This site asks a binder to accommodate lysines and glutamates lying side by side, with only small nonpolar patches between them. The target is a bacterial desulfoferrodoxin ferrous iron-binding domain-containing protein, and the binder is a 116-residue nanobody. All structures and binding changes described here are computed, and none is measured in the lab.

Target sequence: MSDRREFLKISLAAAAGMAAAHVLPASAESAALPDGIVYSAEKPGKWSEKVKSHAPVATVNGNKVSVKTEHGMSEEHYIVRHTLVSKTGEVLGEKTFHPSDKEAVSVFEIPAGHTALFATSFCNKHDFWVTAFTI

Starting nanobody: QVQLQESGGGLVQAGGSLRLSCAASGNTANINFTGWYRQAPGKEREFVAGIFGSILLYADSVKGRFTISRDNAKNTVYLQMNSLKPEDTAVYYCAASYANSEDFYWGQGTQVTVSS

Predicted starting complex, target first:
């Protein structure tokens, strides 16, 4: 099986030759991301007053999860995209919105074998948000 | 529109506890977020804890020490603050927002001072 997870190991130093080294998965060797790239209700940073409108809310019902970002939708300011992501970083589902959509709501299937997942929400003005949730 | 009144602030020694109350009056229908923010001198106001629908949210700095709860019969949201640290010293504000609105309504704040 030719799984190319090696691409996930690209760091600043590794960008020049990651495929040549036995670079292990990022969990042991990667640097933590700086604050201010990813936002959450737990770490809203400069967007602390926007938690309600930007942190995605995940509601689990059986083998499905509904992800909602309670945010207006317009050409100038909207929720661009949701994803559902596993603890290993695998994207399990995705939905890209159009500014004319009435609301930012997605429903995803939850594959068997997960105890925790991450819902993401990207706003074109207020950055990238993540909510962790359990199943 | 909703009106919010905080109470329960005061002076407490490090390691102590306080319970803040946020009583809502006026138009309380369709509020789907109520929460606590705090502002220390010279700092920006920061999120502390909130109730969004039925989901409880906590900033990392208070998780495990603070507990938010709601008494719907009294239209009151509480913040139980345990294991207080001098770094928790701030004016604590209650904030509320209606469903499908990004606007917040704010209380006037209550001072919490944690002495070492």
């Amino acid at each position: 099986m030719s799984d190319r997870r090696e691409f996930l190991k690209i760091s600043l130093a590794a960008a020049a030759g990651m495929a040549a080294a036995h670079v292990l998965p990022a969990s042991a060797e990667s640097a933590a991301l700086p604050d201010g790239i990813v936002y959450s209700a737990e770490k809203p940073g400069k967007w602390s007053e926007k938690v309600k409108s930007h942190a995605p809310v995940a509601t689990v019902n059986g083998n499905k999860v509904s992800v909602k970002t309670e945010h207006g939708m317009s050409e100038e300011h909207y929720i661009v995209r949701h994803t559902l992501v596993s603890k290993t970083g695998e994207v399990l589902g995705e939905k890209t919105f159009h500014p004319s959509d009435k609301e930012a709501v997605s429903v995803f299937e939850i594959p068997a074998g997960h105890t925790a997942l991450f819902a993401t929400s990207f706003c074109n003005k207020h950055d990238f948000w993540v909510t962790a949730f359990t199943i | 529109q909703v009106q919010l009144q905080e109470s329960g602030g005061g002076l407490v020694q490090a390691g102590g506890s306080l319970r803040l109350s946020c009583a809502a009056s006026g138009n309380t229908a369709n509020i789907n977020f109520t929460g606590w923010y705090r502002q220390a001198p010279g700092k920006e106001r920061e999120f502390v804890a909130g109730i969004f629908g039925s989901i409880l949210l906590y900033a990392d700095s208070v998780k495990g020490r603070f507990t938010i709860s709601r008494d719907n019969a009294k239209n009151t949201v509480y913040l139980q603050m345990n294991s207080l640290k001098p770094e928790d010293t701030a004016v604590y504000y209650c904030a509320a927002s209606y469903a499908n609105s990004e606007d917040f309504y704010w209380g006037q704040g209550t001072q919490v001072t944690v002495s070492s």

Numbering is sequential along each chain, not by an antibody scheme. Initially, all three of the binder's variable loops (CDR1 to CDR3) converge on target Lys52, while its framework meets target residues between Ala41 and Val51. Each candidate applies swaps to the running best, beginning with this design.

The first candidate combines N32G and I55L. In CDR1, Asn32 hydrogen-bonds to target Lys52 and Glu70, and in CDR2, Ile55 rests against target Val57. The prediction for this pair is that binding is down. No reliable pose emerges. Glycine cannot replace the amide's hydrogen bonds, but either swap could be responsible.

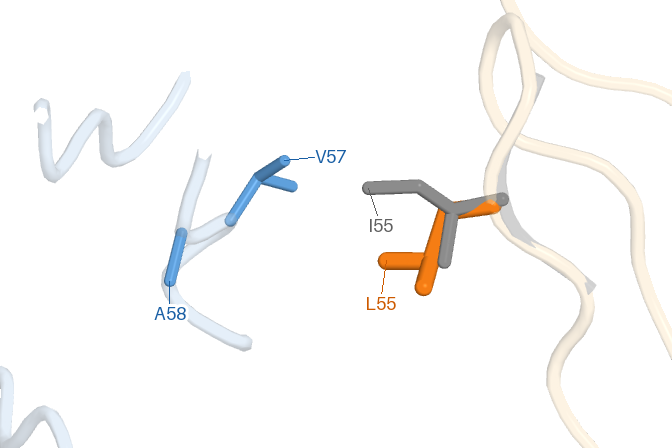
I55L is overlaid on the earlier pose, with the old side chain gray, the new one orange, and target Val57 and Ala58 blue. Each close-up shows one of several predicted models, with close polar atoms joined by dashes; some don't hold up in repeat predictions, and the text doesn't count them.

E102D shortens a CDR3 glutamate that lies against target Ser53. The change hurts predicted binding. The binder's placement becomes uncertain, and since the charge is preserved, reach may be what matters.

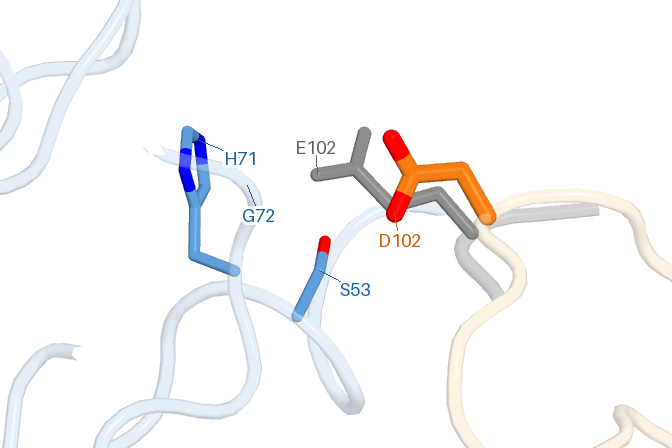
E102D is overlaid on the earlier pose beside target Ser53, His71 and Gly72.

N32H with E102S replaces the amide bonded to target Lys52 and Glu70, and the acid beside target Ser53. In silico, these swaps should lower affinity. There is no dependable pose to explain why, although the result fits a preference for the longer side chain at binder position 102.

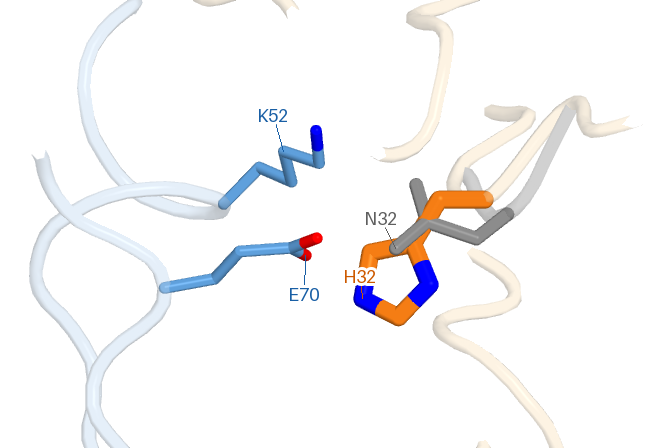
N32H is overlaid on the earlier pose near target Lys52 and Glu70.

Y98E and F104L replace aromatic residues in CDR3. Tyr98 hydrogen-bonds through its backbone to target Lys52, and Phe104 presses against the same lysine. Under these swaps, predicted affinity moves sharply upward, and the candidate becomes the running best. Glu98 keeps the backbone bond, while Leu104 only grazes target Glu49. Binder Glu102 gains packing and a hydrogen bond with target His71, the backbone bond to target Ser48 passes from binder Arg45 to Phe47, and binder Asn32 loses its bond to the lysine. Added negative charge near that lysine may help, as may reduced bulk, but neither swap is tested alone.

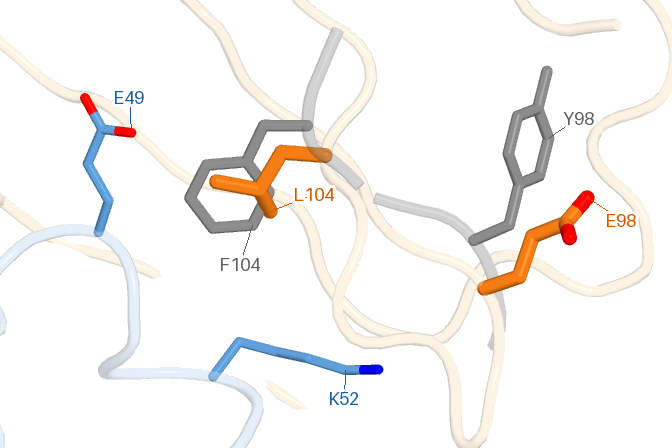
F104L and Y98E are shown with target Glu49 and Lys52.

N32K and L104E put charges at Asn32, still bonded to target Glu70, and Leu104, at the edge of target Glu49. The computed call is that binding is far down. No trustworthy pose results. Repulsion is plausible at either site, between the new lysine and target Lys52 or the new glutamate and target Glu49.

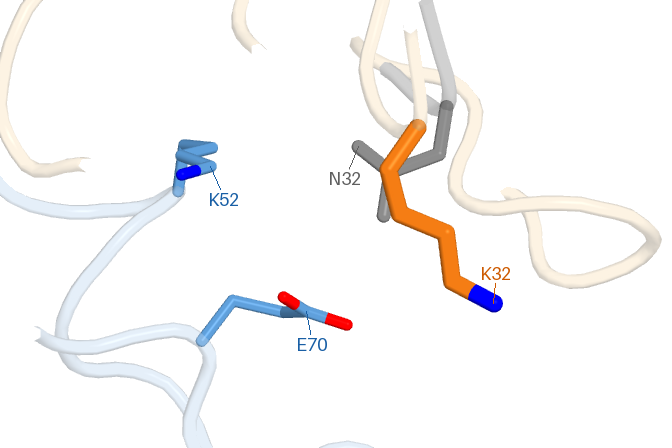
N32K is shown with target Lys52 and Glu70.

S101P alters a CDR3 serine whose backbone hydrogen-bonds to target Lys52. The change greatly hurts modelled binding. The pose is unresolved, but proline lacks an amide hydrogen and restricts the backbone, so it could distort this loop.

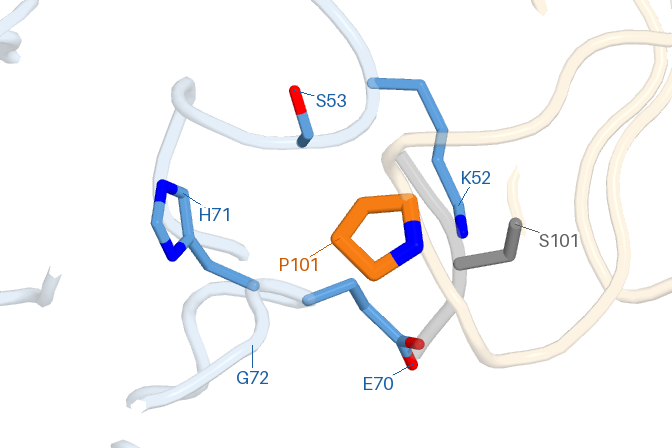
S101P is overlaid on the earlier pose near target Lys52, Ser53, Glu70 and His71.

S101W puts a large indole on that same backbone partner of target Lys52. In silico, it should lower affinity substantially. Again no credible pose appears, perhaps because the loop has no room for the ring.

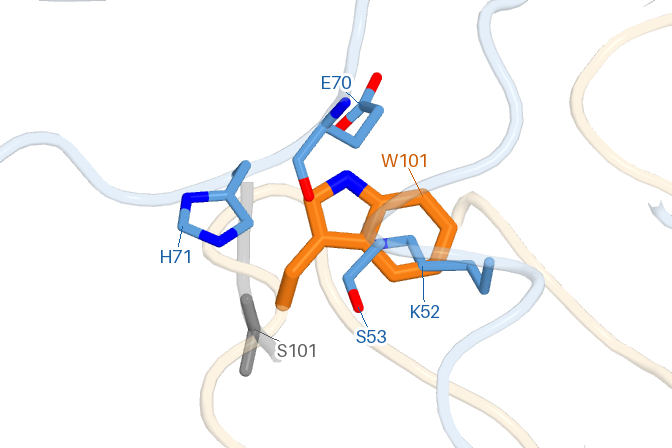
S101W is overlaid on the earlier pose among target Lys52, Ser53, Glu70 and His71.

Y58L replaces a CDR2 tyrosine that only brushes target Ala41 and Glu42. Under this swap, expected affinity hardly moves, and the running best stands. Leucine makes equally faint contact, suggesting a peripheral position.

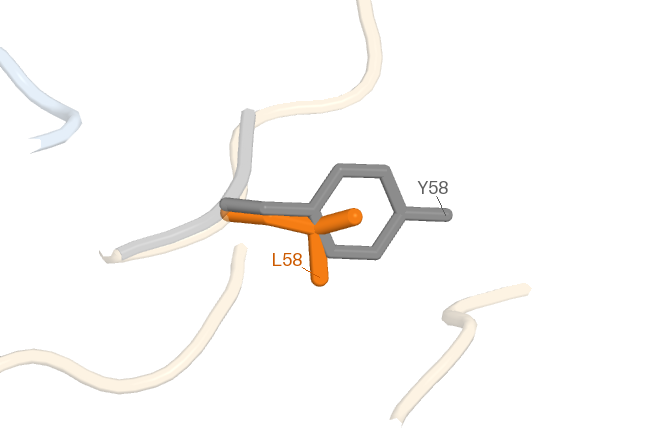
Y58L is shown with no target residue close enough to draw.

F33L and A59T change CDR1 Phe33, which leans on target Lys52, and CDR2 Ala59, which skims target Ala41 and Glu42. The prediction is that binding is steeply down. The complex cannot be placed with confidence. Losing a flat ring against the lysine is a possible cause, though the threonine may contribute.

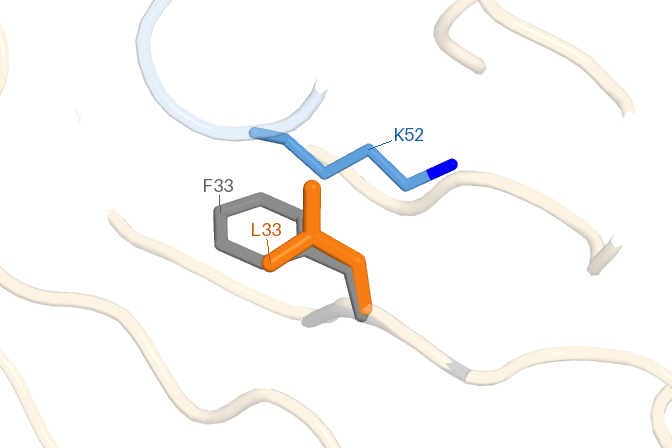
F33L is overlaid on the earlier pose beside target Lys52.

F33I with Y58H changes the same ring on target Lys52 and the tyrosine near target Ala41 and Glu42. The pair severely hurts predicted binding. No reliable pose is available, but because binder position 58 tolerates leucine, suspicion falls mainly on the loss of Phe33.

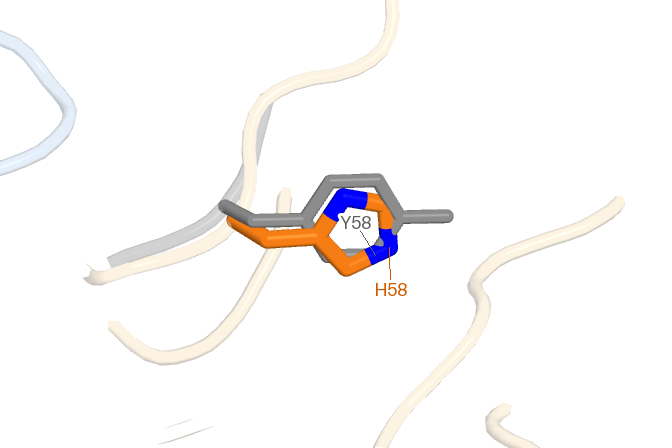
Y58H is overlaid on the earlier pose, with no target residue near enough to draw.

F52K and I55A alter CDR2, where Phe52 contacts target Lys52, Val57 and Glu70, and Ile55 also meets that valine. In silico, the pair should leave affinity about the same, and it is not kept. The new lysine lies against target Lys52 and Val57 and hydrogen-bonds to the backbones of target Lys52 and Ala55. The new alanine scarcely reaches the valine, so polar gains may offset lost packing.

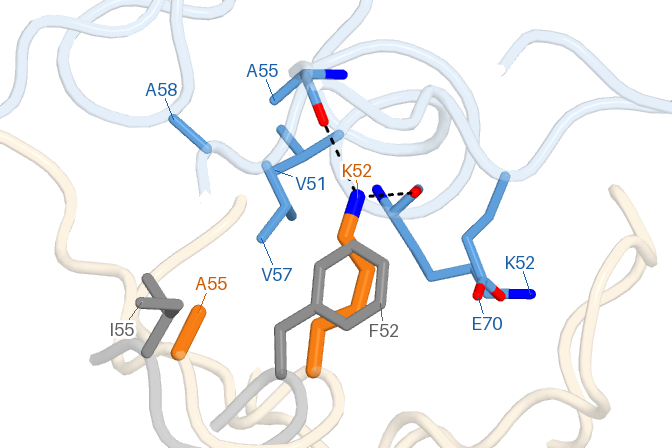
F52K and I55A are shown with target Lys52, Ala55, Val57 and Glu70.

Y58A removes the ring that lightly touches target Ala41 and Glu42. Under this swap, computed affinity stays essentially level, and the running best is unchanged. Alanine remains a marginal contact, and binder Tyr37 gains packing against target Ser48. The ring appears dispensable.

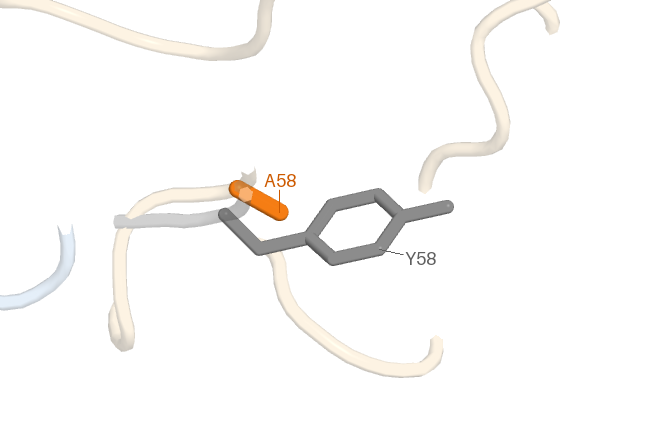
Y58A is shown with no target residue within drawing range.

F33Y and F52K change the rings flanking target Lys52, of which binder Phe52 also meets target Val57 and Glu70. The computed call is that binding is far up, making this the running best. Tyr33 stays against the target lysine, while the binder's new lysine packs only against target Glu70. Binder Asn100 gains a backbone-to-backbone bond with target Gly72, and binder Tyr37 loses its contacts with target Ser48 and Glu49. Tyrosine preserves an aromatic face suited to lysine and adds polarity, which may help, but its contribution is not isolated.

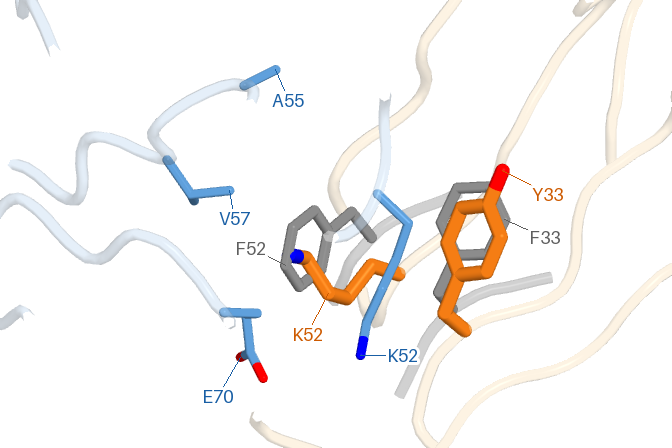
F52K and F33Y are shown with target Lys52, Ala55, Val57 and Glu70.

N100K and S101D change CDR3 neighbours that bond through their backbones, Asn100 to target Glu70 and Gly72, and Ser101 to target Lys52. The change hurts modelled binding. Asp101 keeps its bond, but Lys100 merely grazes target Lys52, Gly72 and Lys102, and binder Glu102 leaves target Ser53. The lost backbone bonds suggest that the loop shifts, possibly because the new lysine sits near like charges.

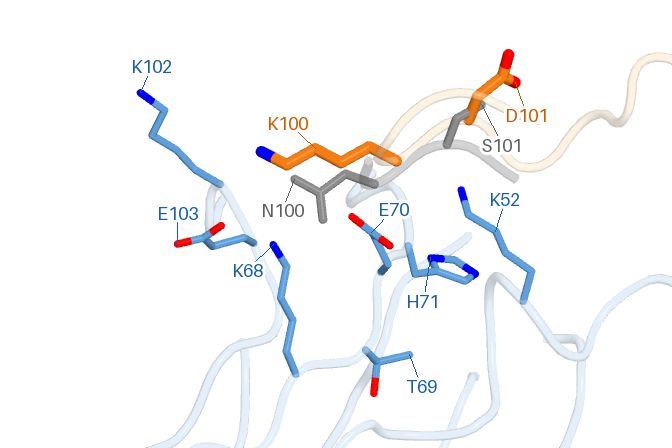
N100K and S101D are shown with target Lys52, Lys68, Glu70, Lys102 and Glu103.

K52L replaces the binder lysine resting against target Glu70. In silico, it should raise affinity, and it joins the running best. Leucine keeps that contact, and binder Asn100 gains a hydrogen bond to target Lys68. A positive charge thus seems unnecessary here, and leucine may cover the glutamate's methylene groups at a lower cost in shed water.

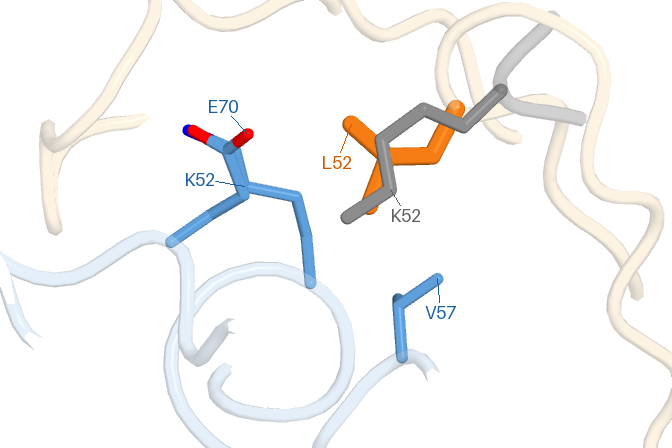
K52L is shown with target Lys52, Val57 and Glu70.

L57S and S97W change CDR2 Leu57, which covers target Ala41, and CDR3 Ser97, which touches and hydrogen-bonds to target Lys52. Under these swaps, predicted affinity moves sharply downward. No convincing pose remains. Tryptophan could crowd the lysine and serine could give up a nonpolar contact, but the effects cannot be separated.

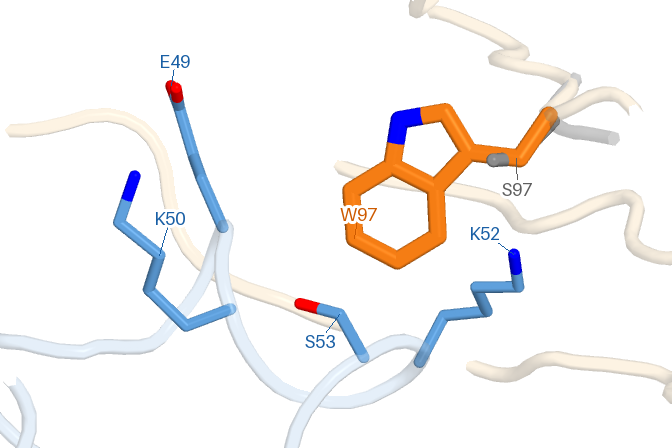
S97W is overlaid on the earlier pose near target Glu49, Lys50, Lys52 and Ser53.

The best design overall carries F33Y, F52L, Y98E and F104L. Its interface is modelled with confidence, and it is predicted to bind far better than the starting nanobody.

Final sequence: QVQLQESGGGLVQAGGSLRLSCAASGNTANINYTGWYRQAPGKEREFVAGILGSILLYADSVKGRFTISRDNAKNTVYLQMNSLKPEDTAVYYCAASEANSEDLYWGQGTQVTVSS

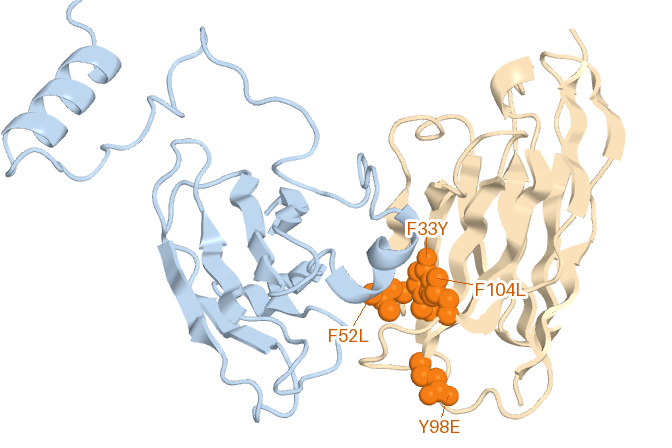
The final complex is shown with the target pale blue, the binder pale orange, and side chains that differ from the start as orange spheres.

The predictions favor a binder that surrounds target Lys52 with an aromatic ring at position 33, a small hydrogen-bonding serine at 97, and backbone bonds from 98 and 101. They favor Glu98 and Leu104 as a pair, and leucine over lysine at binder position 52. The best model uses polar side chains along the neighbouring target loop, with binder Asn32 meeting target Glu70, Asn100 meeting target Lys68, and the full-length Glu102 reaching target His71. Nonpolar Ile55 and Leu57 cover target Val57 and Ala41, supported by framework Arg45, Phe47, Asp60 and Trp106, while binder position 58 tolerates smaller residues.

The predictions argue directly against proline or tryptophan at binder position 101 and aspartate at 102. Less certainly, because the evidence comes from paired swaps, they also argue against aliphatic residues at 33, bulk at 97, replacement of Asn32, and new charges placed near like charges on the target.